Our target was a bacterial RNA pyrophosphohydrolase, with this sequence: MVARPLEAVSRVNELTMGSLMEKPYRPCVVAVIQNEEGLLLAGERADLTGSWQLPQGGIDPGETATVAVLRELHEEIGTSKLSILKHHAEWIRYNFPPEFAKGRMAEWAGQEQQWFLMKFDPGEVAHLELSEGEFSSLKWISPRELLEGIVHWKREAYQIGLSTFGLL

The binder was a nanobody, and it started out as: EVKLVESGGGLVQPGGSLRLSCAASGFVFSRFYMGWYRQTPGKQRDLVADIAGDGSAFYGDSVKGRFTISRDNTKNTVYLQMNSLKPEDTAVYYCARWSFFNDGHGSYWGQGTQVTVSS

Backbone model:
């Protein structure tokens, strides 16, 4: 079942009033790339030293979530040669902190994410030198350590997403 | 090494125009949102305008209709054309790189260029 909550369960009046009274969530994907030891690939944000997160990115208009996650991996870690093991198509949301509500960010309540469990194809590795530079470095990290280190406004979403794949 | 260098600021009379430029290097320019922010002493930086890699622009309410943001991806440069300038537009103007990847944080900033609008 892959229906978005607002569209799947809303009455016509609630959809109309919902659109007028609340901001939408920006559709995104998240990649959980696991190695043979059960560790997850995390990237250090180039804009914030010491901040580690999973690869993520927006879903473009007309793009499927599967196409988006592979495109984002090519952009962020320099390769899309990965296999999808599981796809959690239900949305997992986090709100942007109120202090971020400026400019283009103010159009959105936060992000909603479809999560993917993935592995590299045999023999493939990340090629950070071919990426767009949003991550400055990569490392393999335990799911618990990742959860404890993620910025606070994403922590609940990470708890849900990692638990969905049995990683917590 | 991400570098952003602003230029084009100066002193101008009310009603005048200025064109700001920001030369960018150290990253794949077309992949990132670029923005102009401004700051007066004692205040937080306010968004003036931003522009996506494909040229889609967003404007703050106070400048809409008077300012135009644009970019040239072949020259790695973003511009702010400022028309009908008012004294309240006086500020240091900063160029920034940002994306939704960073939750909207612009953590790569230029040094700023002063714009002063006074009679």
């Amino acid at each position: 079942m892959v229906a978005r909550p607002l569209e799947a369960v809303s009455r016509v009046n609630e959809l109309t009033m919902g659109s007028l009274m609340e901001k939408p969530y920006r559709p995104c994907v998240v990649a959980v790339i696991q190695n043979e030891e059960g560790l997850l690939l995390a990237g250090e944000r180039a804009d914030l030293t010491g901040s580690w997160q999973l690869p993520q990115g927006g879903i473009d208009p007309g793009e499927t979530a599967t196409v988006a996650v592979l495109r984002e991996l090519h952009e962020e870690i320099g390769t899309s040669k990965l296999s999808i093991l599981k796809h959690h198509a239900e949305w997992i949301r986090y709100n942007f902190p109120p202090e971020f509500a400026k400019g283009r960010m103010a159009e959105w309540a936060g992000q909603e994410q479809q999560w993917f469990l993935m592995k590299f194809d045999p023999g493939e590795v990340a090629h950070l030198e071919l990426s767009e530079g949003e991550f400055s470095s990569l490392k393999w990290i335990s799911p618990r350590e990742l959860l404890e280190g993620i910025v606070h406004w994403k922590r609940e979403a990470y708890q849900i997403g990692l638990s969905t794949f049995g990683l917590l | 090494e991400v570098k952003l260098v602003e230029s084009g600021g100066g002193l101008v009379q009310p009603g005048g125009s200025l064109r700001l430029s920001c030369a960018a290097s150290g990253f794949v320019f077309s992949r990132f949102y670029m923005g102009w922010y401004r700051q007066t002493p004692g205040k937080q930086r306010d968004l003036v305008a931003d522009i996506a890699g494909d040229g889609s622009a967003f404007y703050g309410d106070s400048v809409k209709g008077r300012f135009t943001i644009s970019r040239d991806n072949t020259k790695n440069t973003v511009y702010l054309q400022m028309n009908s300038l008012k004294p309240e537009d006086t500020a240091v103007y900063y160029c920034a790189r940002w994306s939704f990847f960073n939750d909207g944080h612009g953590s790569y900033w230029g040094q700023g260029t002063q714009v002063t609008v006074s009679s």

Let me take you to the site, numbering each chain sequentially rather than by an antibody scheme. On the target, Glu75 and Glu132, both in helices, formed an acidic patch with the loop residue Glu134 and met the binder's CDR1. The target's helical Arg104 and neighbouring Gly103 faced CDR2. CDR3 covered a mixed target surface, including the strand residue Arg45, the loop residue Asp47 and several aromatic rings.

Every structure and outcome I describe was a computer prediction of the interface, and none was measured at the bench. Each design carried one replacement in the binder and was compared with the best so far, which I call the parent sequence.

We begin in CDR3 with p.Asn102His, which ranked lower than the parent sequence. Asn102 had rested against the target's Asp47 and made a backbone hydrogen bond to Arg45. Histidine kept these contacts and added hydrogen bonds to the target's Asp47 and Glu134, so the contacts alone did not explain the drop.

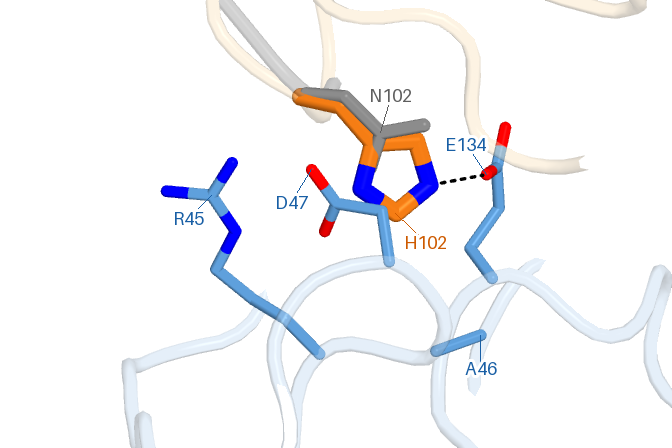
Here is p.Asn102His, with the old side chain gray, the new one orange, and the target's Arg45, Asp47 and Glu134 blue. Dashes in these pictures mark polar contacts in a single prediction; a bond that most other predictions lack is treated as absent in the text.

With p.Asn102Glu, at the same position, computed binding went down sharply. The binder could no longer be placed reliably. Since asparagine had lain against the target's Asp47, I suspect repulsion between neighbouring carboxylates.

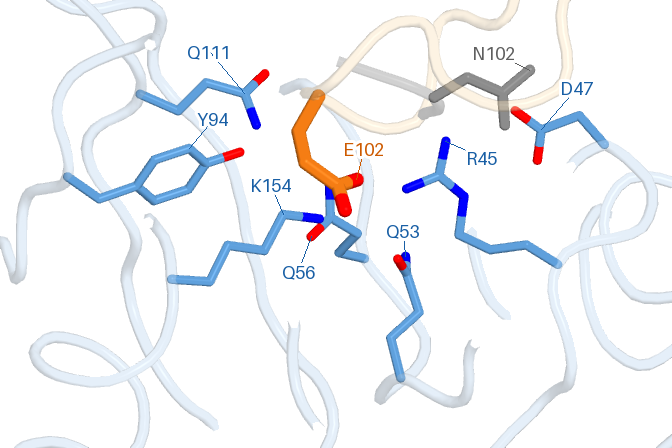
The p.Asn102Glu design is laid onto the parent pose, near the target's Arg45, Asp47 and Lys154.

In CDR1, p.Arg31Pro ranked lower. Arg31 had formed salt bridges with the target's Glu75 and Glu132, whereas the proline design had no dependable pose. Proline offers no positive charge and also constrains the backbone, and either could have mattered.

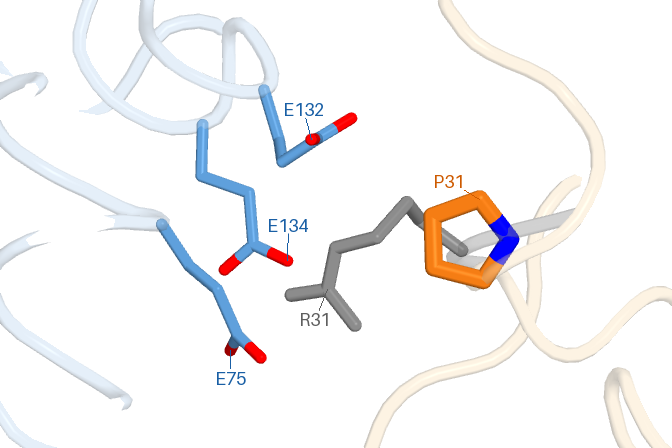
This overlay places p.Arg31Pro on the parent pose, beside the target's Glu75, Glu132 and Glu134.

Back in CDR3, p.Ser99Arg made the modelled interface deteriorate. Ser99 had only grazed the target's Glu134. You might expect arginine to suit an acidic neighbour, but the arrangement of the complex became uncertain, perhaps because the long side chain lacked room.

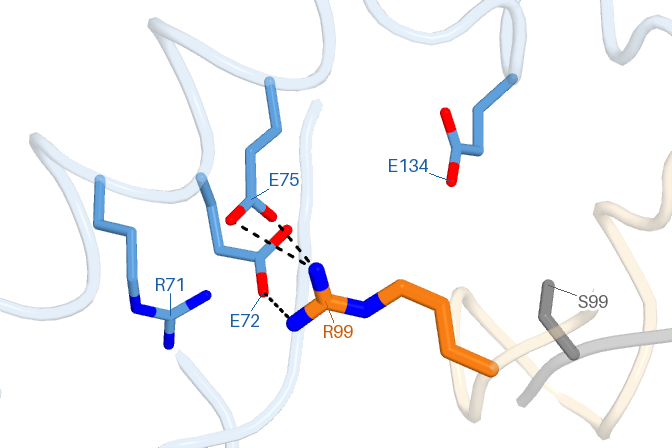
Here p.Ser99Arg appears with the target's Arg71, Glu72, Glu75 and Glu134.

The next design, p.Arg31Leu, ranked far lower. Leucine could not reproduce arginine's salt bridges to the target's Glu75 and Glu132, and no trustworthy pose emerged. Taken with proline, this suggested that the missing charge mattered, since leucine imposes no unusual backbone constraint.

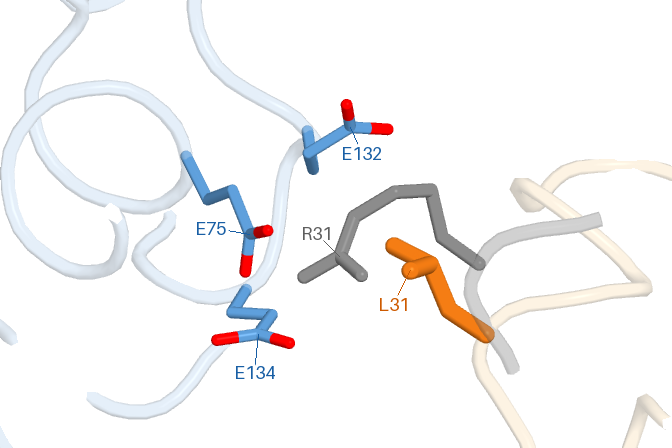
The replacement p.Arg31Leu is shown with the target's Glu75, Glu132 and Glu134.

In CDR2, p.Asp50Asn sent computed binding down steeply. Asp50 had made a salt bridge to the target's Arg104, and with asparagine the binder's position was unresolved. These side chains have nearly the same shape, which pointed to the negative charge as the important feature.

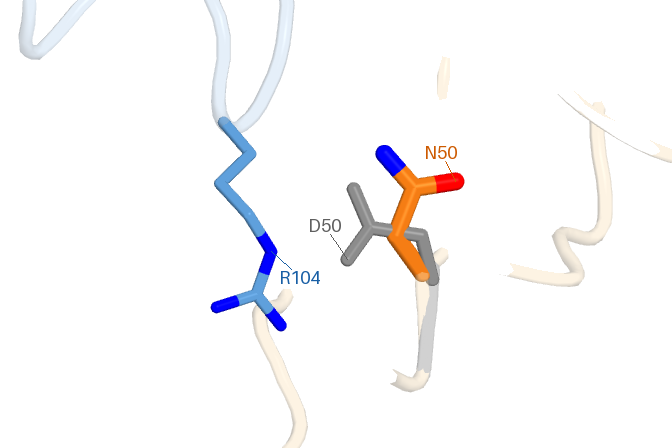
The p.Asp50Asn design is superimposed on the parent pose at the target's Arg104.

Further along CDR2, p.Phe58Tyr ranked about level with the parent sequence. Phe58 had touched the target's Gly103, Arg104 and Glu107. Tyrosine retained Gly103 and Arg104, and its hydroxyl found no hydrogen bond to the target. Phenylalanine stayed.

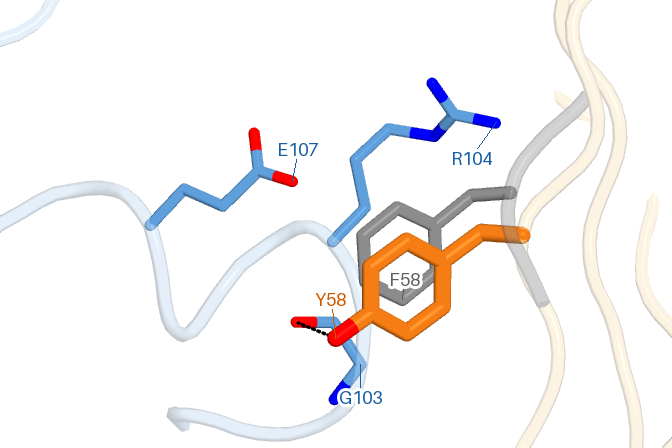
Here is p.Phe58Tyr beside the target's Gly103, Arg104 and Glu107.

In CDR1, p.Val28His left computed binding essentially unchanged. Like valine, histidine leaned on the target's Glu132. A backbone hydrogen bond to that residue also appeared, without evident benefit, and the starting design remained the parent sequence.

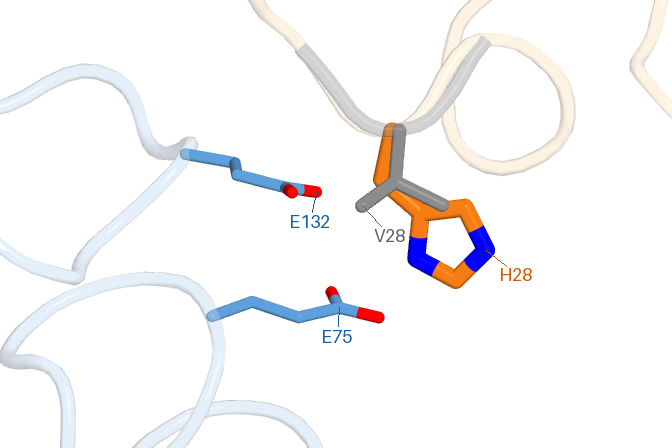
For p.Val28His, the old binder is laid onto the new pose, near the target's Glu75 and Glu132.

With p.Phe101Met, in CDR3, the modelled interface improved. Phe101 had sat among the target's Gln53, Glu76, Glu134 and Phe135. Methionine kept those neighbours, reached Gln56 and made a backbone hydrogen bond to Lys154. A flexible chain may have fitted this largely polar surface better than a rigid ring. Meanwhile, the binder's Ser99 settled against the target's Glu134 as its Phe32 lost that contact. Met101 entered the parent sequence.

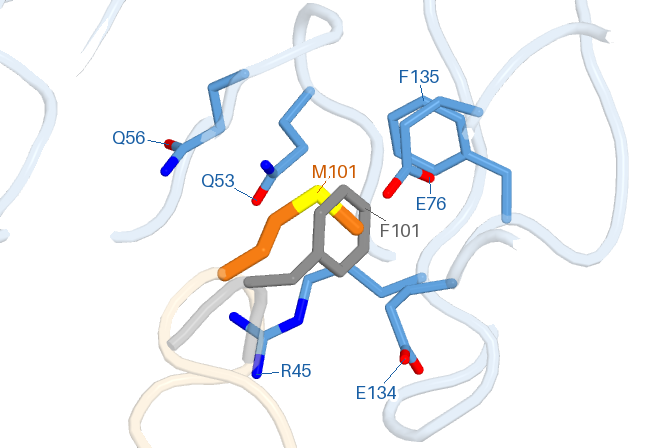
The replacement p.Phe101Met is drawn among the target's Gln53, Gln56, Glu76, Glu134 and Phe135.

On that background, p.Val28Glu ranked about the same. Val28 by now had its own backbone hydrogen bond to the target's Glu132. Glutamate preserved it but brought like charges together, while the binder's Phe32 gained contact with the target's Glu75. These effects may have cancelled, and the replacement was not kept.

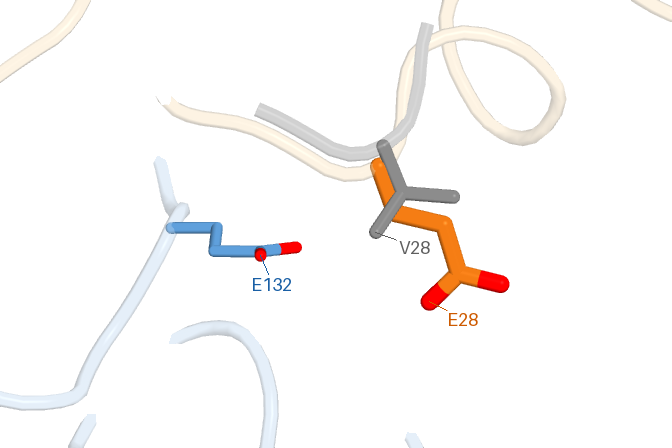
Here p.Val28Glu is seen next to the target's Glu132.

At the same position, p.Val28Thr made computed binding go up. Threonine is about valine's size but carries a hydroxyl, and it added a side-chain hydrogen bond to the target's Glu132 alongside the backbone one. Neither histidine nor glutamate had done that, making it a plausible cause. The binder's Phe32 again met the target's Glu75, but that had also happened with glutamate. Thr28 was carried forward.

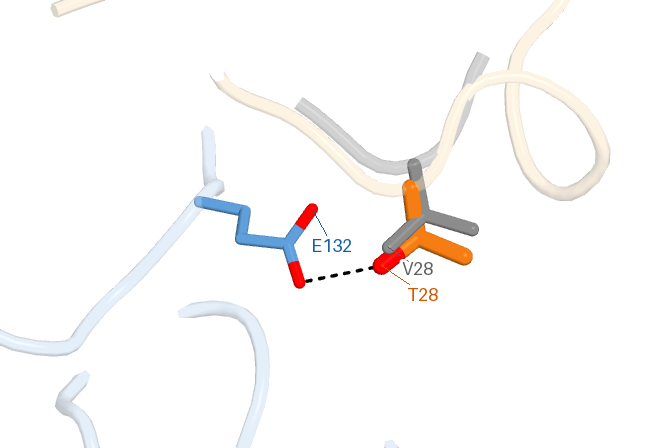
This view shows p.Val28Thr with the target's Glu132.

In CDR3, p.Asp103Phe ranked lower than the new parent sequence. Asp103 had formed a salt bridge with the target's Arg45 and a hydrogen bond with Trp153. Phenylalanine instead nestled among the target's Phe96, Pro97, Phe100, Met105 and Trp153. Contacts shifted elsewhere too, and the binder's Arg97 lost its salt bridge to the target's Glu134. The added hydrophobic contact apparently did not repay the polar losses.

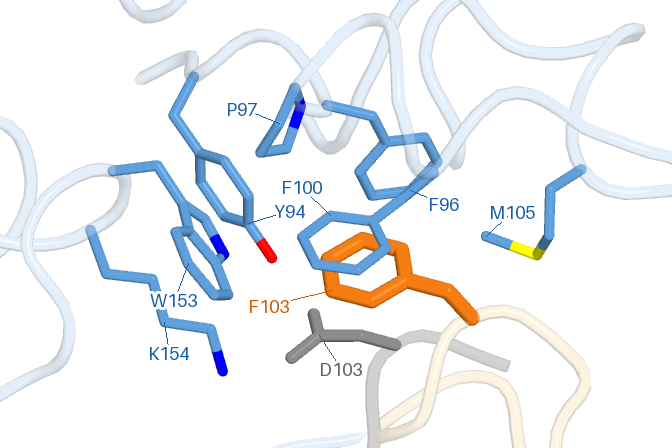
Here is p.Asp103Phe among the target's Phe96, Pro97, Phe100, Met105 and Trp153.

After p.Phe27Met, in CDR1, the modelled interface was neither better nor worse. Both side chains merely brushed the target's Glu132, so there was probably little to gain or lose. The parent sequence kept Phe27.

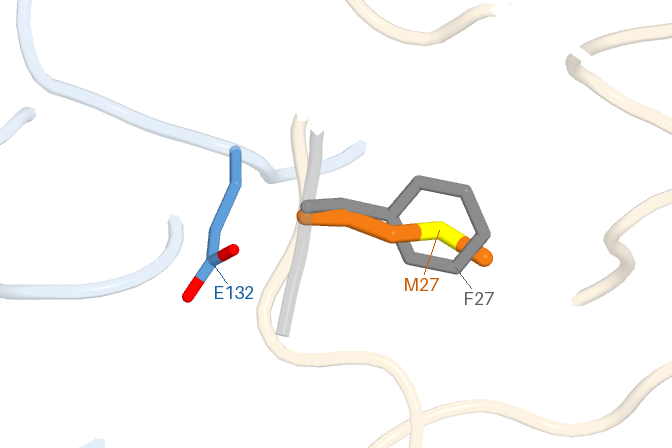
The replacement p.Phe27Met is pictured with the target's Glu132.

The CDR2 design p.Phe58Ala ranked higher. In the parent sequence, Phe58 now touched only the target's Gly103, whereas alanine touched Arg104 as well. The binder's framework also engaged the target's Lys102, through a salt bridge from Asp46 and contact from Leu47, and its Arg31 regained a salt bridge to the target's Glu132. In exchange, the binder's Met101 and Asn102 lost their backbone hydrogen bonds to the target. Removing the ring, which tyrosine had preserved, may have let this face settle closer. Ala58 joined the parent sequence.

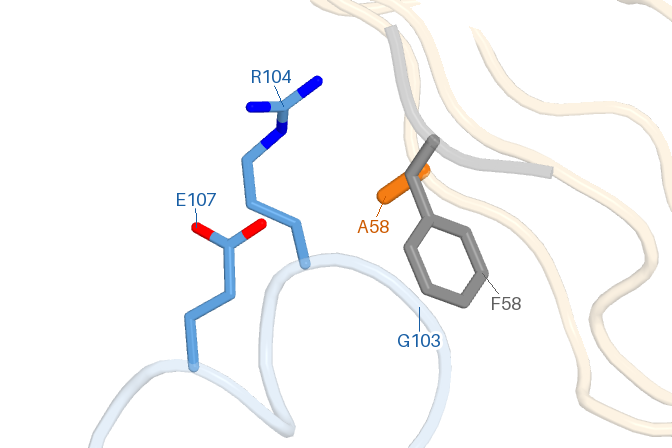
Here p.Phe58Ala appears alongside the target's Gly103, Arg104 and Glu107.

With p.Arg31Lys, computed binding held steady. Arginine had bridged to the target's Glu75 and Glu132, while lysine kept only the salt bridge to Glu132. Set against proline and leucine, this suggested that a positive charge was enough. Arg31 was retained.

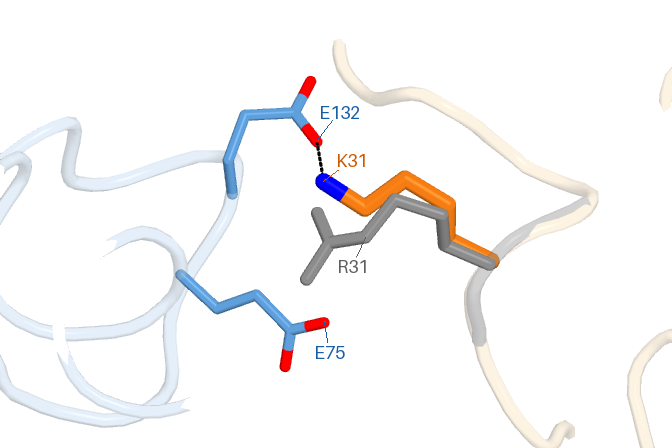
This close-up shows p.Arg31Lys with the target's Glu75 and Glu132.

With p.Asp50Tyr, the modelled interface deteriorated badly. Asp50 had held the target's Arg104 through a salt bridge and a hydrogen bond to its backbone, and the tyrosine design gave no reliable placement. Bulk may have contributed, but lost charge was what it shared with asparagine.

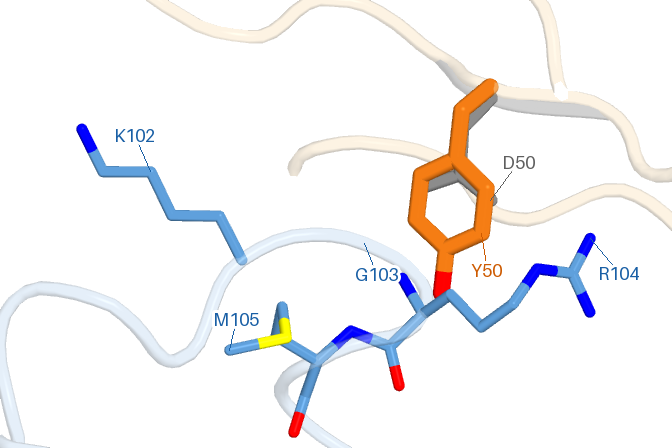
The p.Asp50Tyr design is laid onto the parent pose, by the target's Lys102, Gly103, Arg104 and Met105.

Also in CDR2, p.Tyr59Glu ranked lower. Tyr59 had scarcely reached the target's Gly103, and glutamate made no consistent contact with the target, so the interface offered no clear explanation.

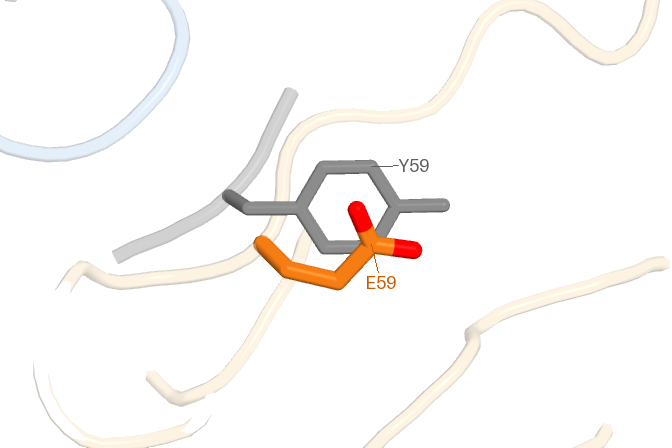
Here is p.Tyr59Glu, with no target residue close enough to be drawn.

The best design overall therefore combined p.Val28Thr, p.Phe58Ala and p.Phe101Met. It ranked far higher than the start, had a confidently predicted interface, and read: EVKLVESGGGLVQPGGSLRLSCAASGFTFSRFYMGWYRQTPGKQRDLVADIAGDGSAAYGDSVKGRFTISRDNTKNTVYLQMNSLKPEDTAVYYCARWSFMNDGHGSYWGQGTQVTVSS

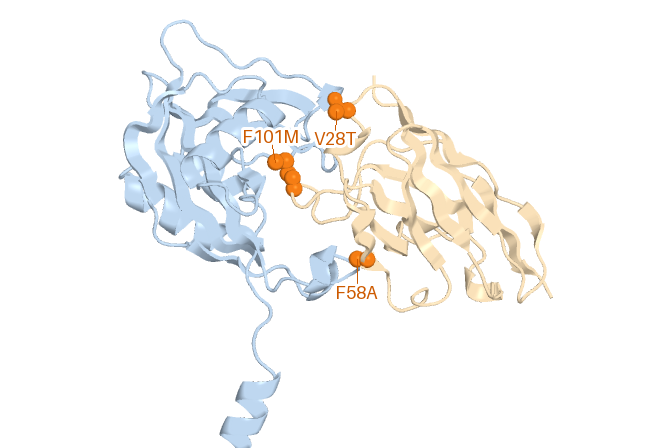
The whole final complex has the target in pale blue, the binder in pale orange, and the side chains that differ from the start as orange spheres.

So what did this target want from a binder? The predictions favored matched charges: arginine or lysine at binder position 31 for the target's acidic patch, aspartate at 50 for its Arg104, and aspartate at 103 for its Arg45. Around those anchors, they preferred a small hydrogen-bond donor, threonine, at 28, a compact alanine at 58, and a flexible methionine at 101. They also favored keeping the binder's Tyr59, Ser99 and Asn102. The things to avoid were neutralizing a charged anchor, even in return for more hydrophobic contact, putting a long arginine at 99, and placing an acid at 102, beside the target's Asp47.